# A minibinder against heat shock protein HslJ

The surface of HslJ that this binder covers consists of an exposed strand edge, a helix beside it and nearby loops. The target comes from Pseudomonadota, and the sequence may represent one domain. The binder has 71 residues.

Target: MMTDAGRLTRWLLIAVPVPGISWAAALSADRAAQRVPLMGQVWVLRDLQNDRVARSRPEAATIAFFKGHVIAGTVSCNSVGGRELTWTAKTSSSGTFSHDASQATIMTVVGCPKVEALRLGGRFWEMMKTASAWSIAGATLTISFSDRTTASLMPAPIGTPHDSRRNGR

Starting binder: MERIRYRRTDPDRRLTPNSAQRAMERVAEEFEVLEGVAIIDPDGRTATLDFRVEDRDGEVREVVVELTVDD

Here is the predicted structure of the unmutated complex.
């Protein structure tokens, strides 16, 4: 198994660029430093409270982080946003959420054809009302909730179907 | 365009995106829903939903649902 070696590989790729080694190969081995900043990604729900059902329904929920502490995302084919929930970075790979009791949650509400994705995405965004912290390890974003459960998310590949929906095609 | 208003309760103790979807599904039983937006108040006890719908005669109407938690 090569997964446990990823932390050491990150060090070597960042700290010591070696002449003659392909820069592209070095970047491929260091996923945390090169590929997954918090902003600039669409994060796709994979696990929610130790339930891996989201892995078979990648359209269930997404979340993205923008400058100005803005959060937006999706529940299936619907958009969700507003200023009730905002984010803060403590480091490049960790931070917190803030909840503003004077601001509303705003979402579109149209019929979505994949009912199970809609139900799962709704559960994720319900839990986000208790979100307290985020952290990134490798390519995985982990969001912690007040009940000590978590959600795990991974970046969407460029050109995925939910990226196309977000662009308003 | 004439505005139709409903007041409804949701069985959850806190309104969520799922609560808004249930309210939309109830509207969809009577109308074809063309567009919809929900504003869920920060305490999760009330929400206002605004829909543009089409009735059976093809008329476009506005439906407003005021949604509250069930105590």
């Amino acid at each position: 198994m090569m997964t446990d070696a990823g932390r050491l590989t990150r060090w070597l790729l960042i700290a010591v660029p070696v002449p003659g080694i392909s820069w592209a190969a070095a970047l491929s081995a260091d996923r945390a430093a090169q590929r997954v900043p918090l902003m600039g990604q669409v994060w796709v729900l994979r696990d929610l409270q130790n339930d891996r059902v989201a892995r078979s329904r990648p359209e269930a929920a997404t979340i993205a982080f923008f400058k100005g502490h803005v959060i937006a995302g999706t529940v299936s084919c619907n958009s969700v946003g507003g200023r009730e929930l905002t984010w803060t970075a403590k480091t490049s790979s960790s931070g917190t959420f803030s909840h503003d009791a004077s601001q509303a949650t705003i979402m579109t509400v149209v019929g979505c054809p994949k009912v199970e994705a809609l139900r799962l995405g709704g559960r994720f965004w319900e839990m986000m009302k208790t979100a307290s912290a985020w952290s990134i390890a490798g390519a995985t974003l982990t969001i912690s909730f007040s009940d000590r459960t978590t959600a795990s998310l991974m970046p969407a590949p460029i050109g995925t179907p939910h990226d196309s929906r977000r662009n308003g095609r | 365009m004439e505005r139709i208003r409903y007041r409804r309760t949701d069985p959850d103790r806190r309104l969520t995106p799922n609560s808004a979807q249930r309210a939309m599904e109830r509207v969809a039983e009577e109308f074809e829903v063309l567009e919809g937006v929900a504003i869920i108040d920060p305490d999760g006890r009330t929400a206002t939903l605004d829909f543009r719908v089409e009735d059976r005669d093809g008329e476009v109407r506005e439906v407003v649902v005021e949604l509250t938690v069930d105590d």

Nothing here is tested in an assay: all structures and effects on binding are model predictions.

At the start, binder G36, A38 and I40 form backbone hydrogen bonds with target V109, M107 and T105. The binder's helix rests against that strand and target L118 and G122. Binder R14 and T16 reach target K129 and E126, while binder P42 meets the target's A101–Q103 loop. Every edit is in the binder, and each design is built from, and compared with, the best design so far.

## The helix and the pairing strand

The sequence containing P17I, N18H, V37K and A38L is predicted to bind more loosely. Originally, binder P17 and A38 meet target M107, N18 touches target G122, and V37 skims the target strand. The variant has no reliable placement, so its contacts are unknown and no single edit can be blamed.

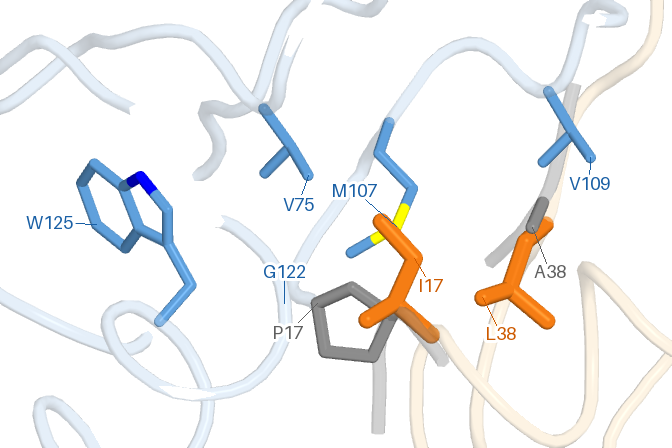
P17I and A38L near target M107, V109 and W125, with old side chains gray, new ones orange and target residues blue. Each close-up shows one of several predicted models, with close polar atoms joined by dashes; the discussion ignores those that don't recur across predictions.

The I40Q variant is expected to bind less strongly. Its position on the target is uncertain. Glutamine could make the same backbone bond to target T105, but β-branched isoleucine may hold the strand's shape better.

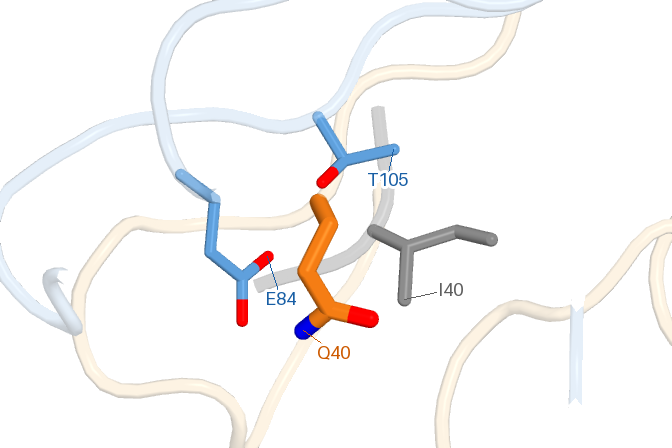
I40Q with target E84 and T105.

The predicted effect of Q21L on target engagement is an improvement. In the binder's helix, glutamine packs against target L118; leucine reaches both L118 and M107. Binder P17 gains target W125, and target V109 trades contact with binder A20 for A38. A nonpolar side chain likely suits this greasy patch better than an amide. Q21L is carried forward.

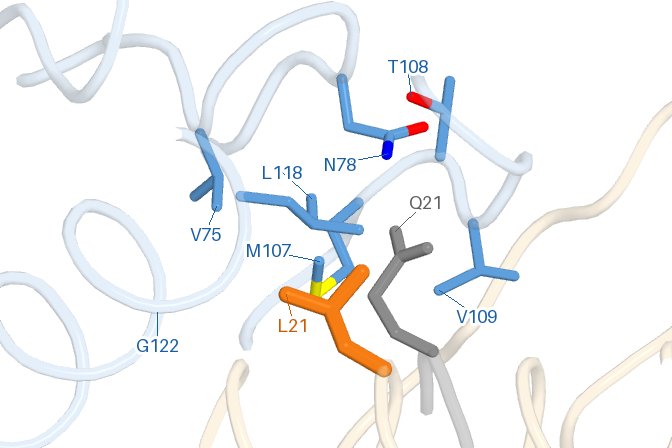
Q21L among target V75, M107 and L118.

Put simply, A38S is expected to make this binder stick much less tightly. Alanine bonds through its backbone to target M107 and packs against V109. Serine yields no dependable pose, perhaps because burying an unpaired hydroxyl there is costly.

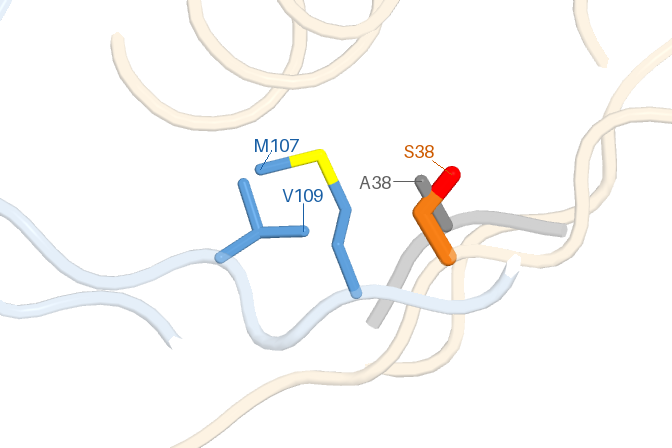
A38S beside target M107 and V109.

For L21V, M24I, A38F and F51Y together, the computed verdict on binding is strongly unfavorable. The original residues cover target M107, L118 and V109–G111, and the variant cannot be placed with confidence. Reshaping so much of a hydrophobic cluster may spoil its fit, even with largely nonpolar replacements.

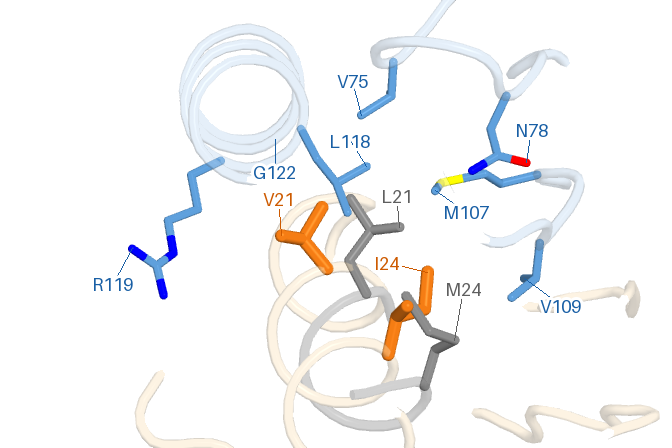
L21V and M24I near target M107, V109 and L118.

## The loops and the ends of the strand

The variant with N18S, A20N, E25R and P42L should, as modelled, bind far less tightly. Its binding mode is unresolved. The helix edits alter contact with target G122 and light touches on M107, V109 and L118, while P42L removes a rigid ring from beside the target's A101–Q103 loop. Any of these could contribute.

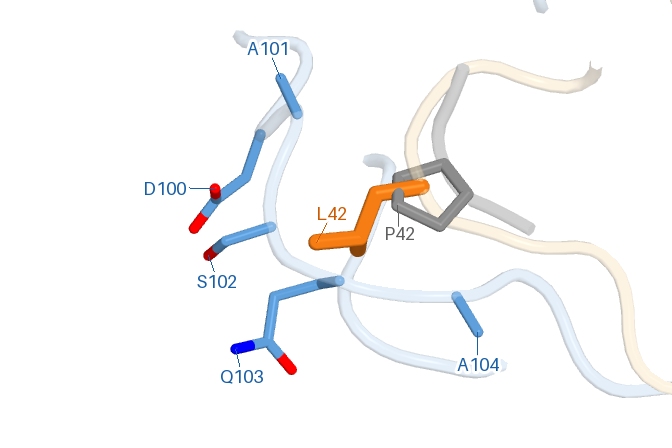
P42L, overlaid on the earlier pose, near target A101, S102 and Q103.

The sequence containing L34I, E35D, I40T and P42Y is predicted to bind much more loosely. Binder L34 and E35 only graze target V110, whereas I40 and P42 rest on target T105 and the preceding loop. No clear pose emerges. Threonine keeps isoleucine's branching but adds polarity, and tyrosine frees a backbone that proline restrains; their effects cannot be separated.

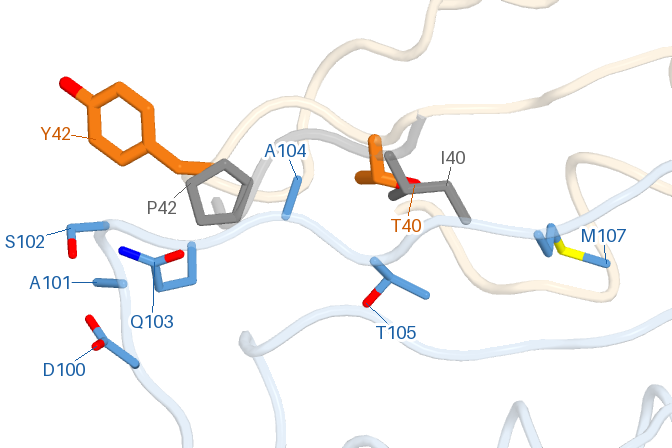
P42Y and I40T, overlaid on the earlier pose, near target A101–T105.

The variant with T16S, L21F, E25D and F51Y is predicted to bind less strongly. The original residues touch target E126, M107, L118 and V109; the new contacts are uncertain. Phenylalanine may be too bulky for leucine's place, though this design does not isolate it.

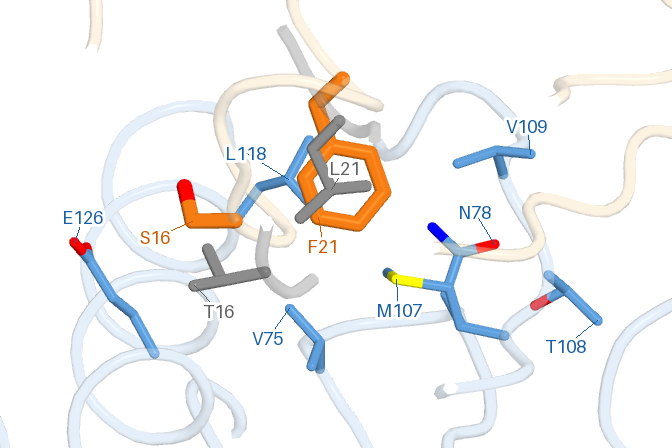
L21F and T16S near target M107, L118 and E126.

With V37P, modelled target engagement is sharply reduced. Valine only brushes target I106–V109, but it sits between binder G36 and A38, which both pair with the target. Proline lacks a backbone NH and distorts strands, which may explain why no convincing complex forms.

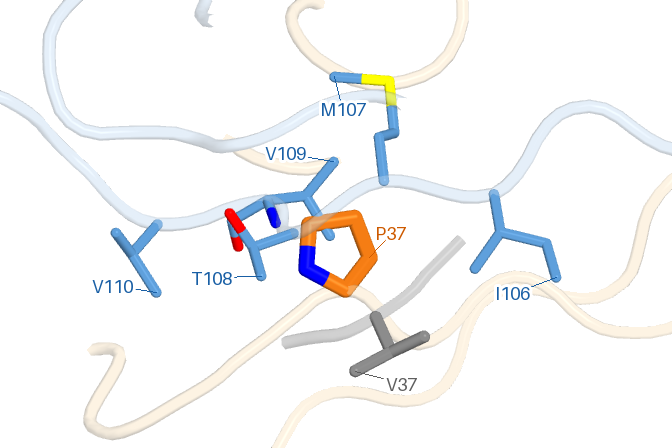
V37P, overlaid on the earlier pose, along target I106–V110.

Put simply, E35K is predicted to make the binder stick less tightly. Glutamate and lysine both barely reach target V110, so the contacts do not explain the cost of reversing this charge.

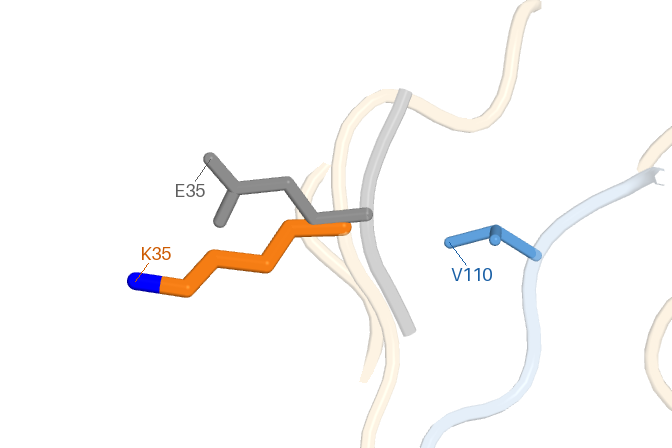
E35K beside target V110.

For L15A, A20L, E25D and I40V, the predicted effect on binding is very unfavorable. Binder L15, A20 and E25 make only marginal contacts, while I40 packs against target T105. Valine keeps the branching with less surface to offer, but without a trustworthy pose the cause stays open.

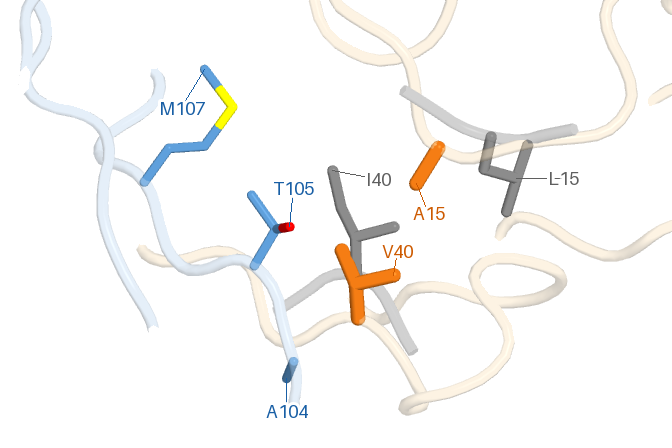
I40V and L15A, overlaid on the earlier pose, with target A104, T105 and M107.

## The loop before the helix, and the binder's sheet

The T16S variant should, by prediction, bind far more tightly. Threonine packs against target E126; serine touches both E126 and K129, and binder L21 now reaches target V75. Dropping a methyl group while keeping the hydroxyl may let loop and helix settle closer. The earlier loss in a design containing T16S therefore probably comes from its companion edits. T16S is kept.

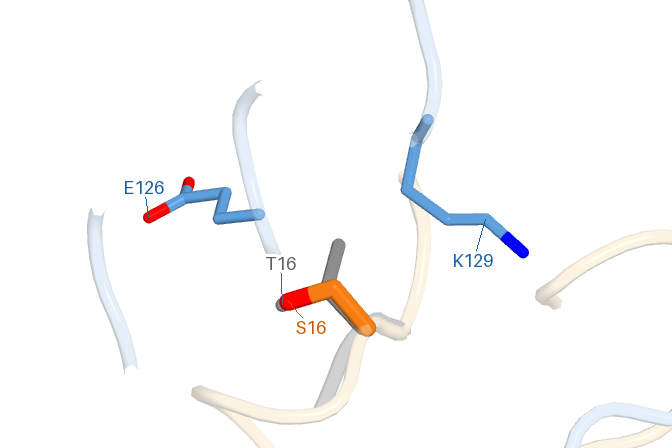
T16S with target E126 and K129.

The sequence containing L15W, G36N, V37W and A38Q is expected to bind far more loosely. Besides enlarging a residue near target K129, it puts bigger side chains along the stretch paired with target M107–V109. Crowding is plausible, although the variant has no settled pose to confirm it.

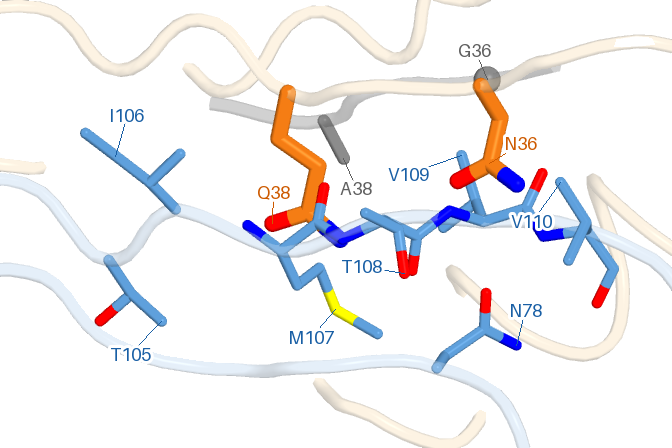
A38Q and G36N, overlaid on the earlier pose, along target T105–V110.

The E35N variant is computed to bind less strongly. Asparagine grazes target V109 as well as V110, but binder S16 loses target K129 and binder V33 loses target V110. These losses suggest a small shift across the interface.

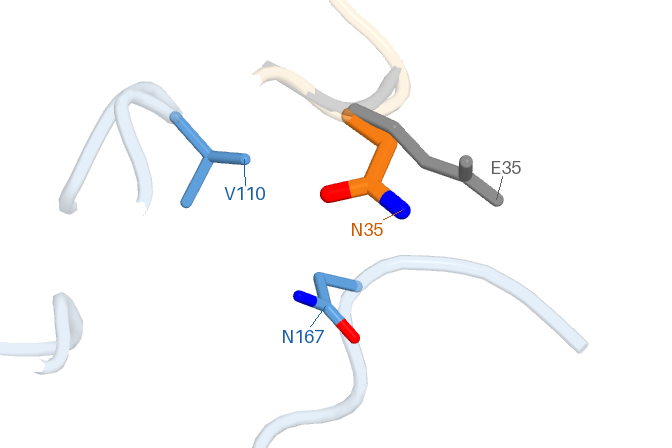
E35N with target V110 and N167.

The computed effect of T48V on target engagement is a large reduction. Neither residue, in the binder's third strand, makes steady contact with the target, so the interface offers no explanation.

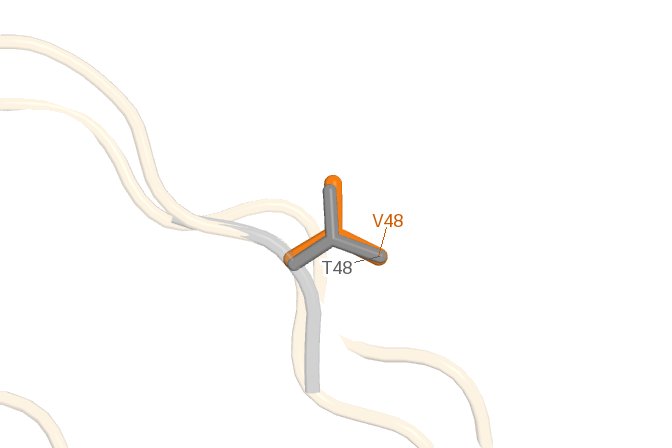
T48V, with no target residue close enough to draw.

Put simply, L15Y, E25R, E35Q and V37A are predicted to make the binder stick much less tightly. All four positions keep faint contacts, but binder R25 no longer brushes target R119, nor A37 target I106. The binder's S16 and V33 again lose target K129 and V110. Repulsion between the arginines and a smaller strand residue may outweigh relief of the like-charge approach of binder D12 to target E126.

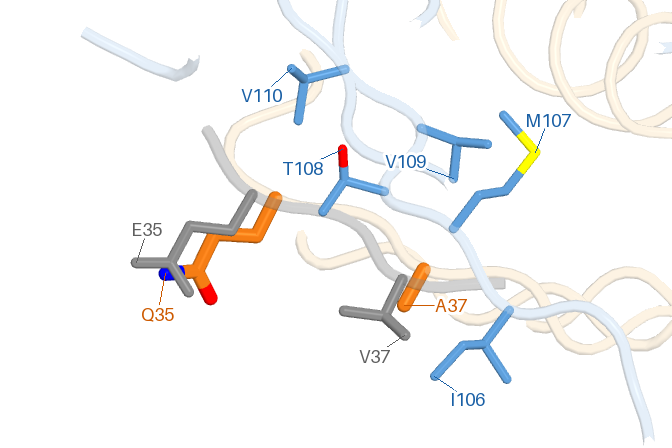
V37A and E35Q along target I106–V110.

## Around the middle of the target strand

For A20V alone, the predicted verdict on binding is strongly unfavorable. Alanine in the binder's helix lightly touches target M107 and V109. With valine the pose becomes uncertain, leaving no contacts to interpret.

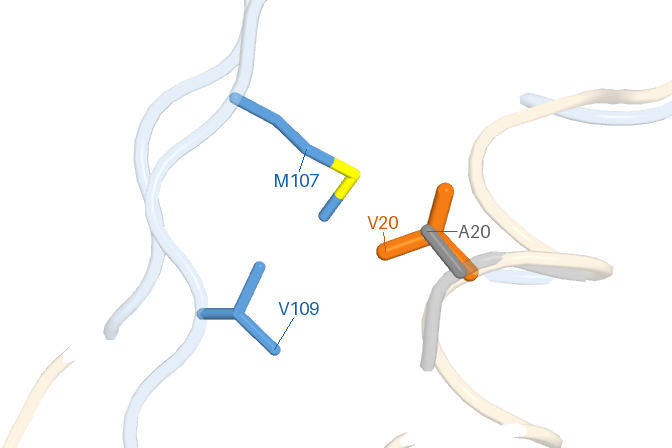
A20V near target M107 and V109.

The variant with D10E, A20V, E35N and I39V is expected to bind more tightly. Binder V20 now packs against target M107, N35 grazes V109 and V110, V39 loses a light touch on I106, and E10 has no steady contact. Elsewhere, binder R14 and S16 gain hydrogen bonds to target K129 and E126, and P17 reaches target V80. Binder N18 gives up a hydrogen bond to target E126, and M24 leaves target G111.

Since A20V and E35N each do worse alone, their effects appear to depend on context. The smaller V39 might help accommodate V20, but no design tests this. All four edits are carried forward.

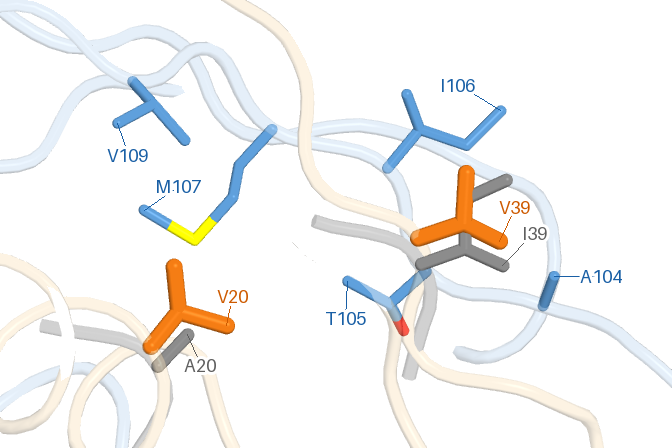
I39V and A20V near target A104–M107 and V109.

The sequence containing V37I, E54R, D57A and D70E is predicted to bind more tightly. Isoleucine packs against target T108, which valine only skims, while binder E25 stops packing against target L118. The other edited positions have no steady target contact. Extra nonpolar reach is a plausible reason, though the changes in binder charge could also matter. All four are kept.

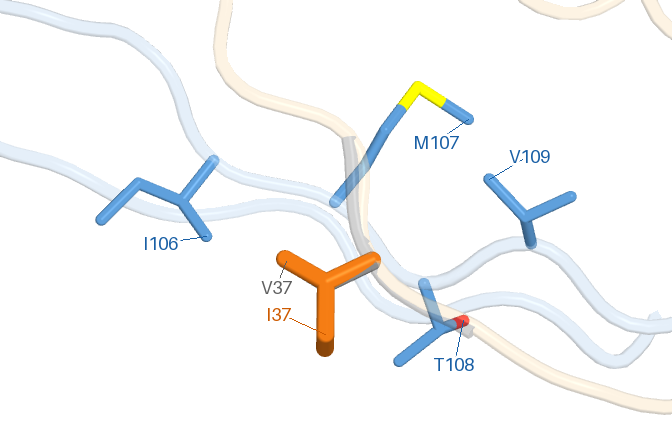
V37I along target I106–V109.

## The whole interface

This last design is the best overall, with a confidently modelled interface and far stronger predicted binding than the start. It carries D10E, T16S, A20V, Q21L, E35N, V37I, I39V, E54R, D57A and D70E.

Final binder: MERIRYRRTEPDRRLSPNSVLRAMERVAEEFEVLNGIAVIDPDGRTATLDFRVRDRAGEVREVVVELTVED

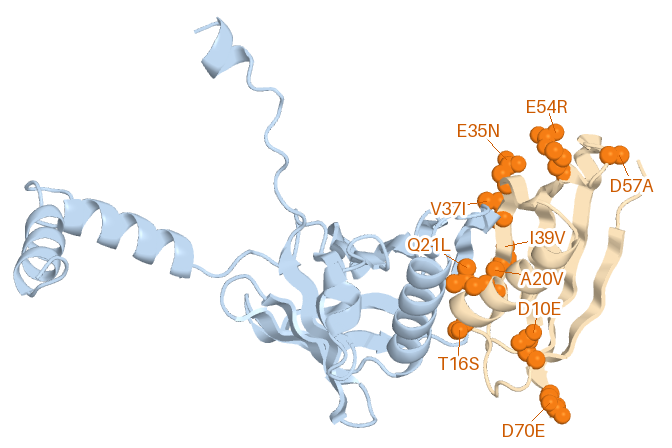
The final complex, with the target pale blue, the binder pale orange and changed side chains as orange spheres.

The predictions favor a binder that pairs its backbone with target T105, M107 and V109. That strand works with small G36 and A38 and branched, nonpolar I37 and I40, followed by P42 against the target loop. Above it, they favor a fitted hydrophobic cover: binder L21 on target V75, M107 and L118, P17 on V80, M107 and W125, and M24, L49 and F51 on V109.

At the rim they favor polar partners, notably a small serine at binder position 16 against target E126 and K129. The final model also has salt bridges from binder R14 to target E84 and from binder E25 to target R119, neither tested alone.

The predictions argue against proline at binder position 37, serine at 38, glutamine at 40, lysine at 35 and valine at 48. Bulky replacements at 36 and 38 fare poorly too, though they appear only in groups. V20 and N35 are favored only in the combination that includes E10 and V39.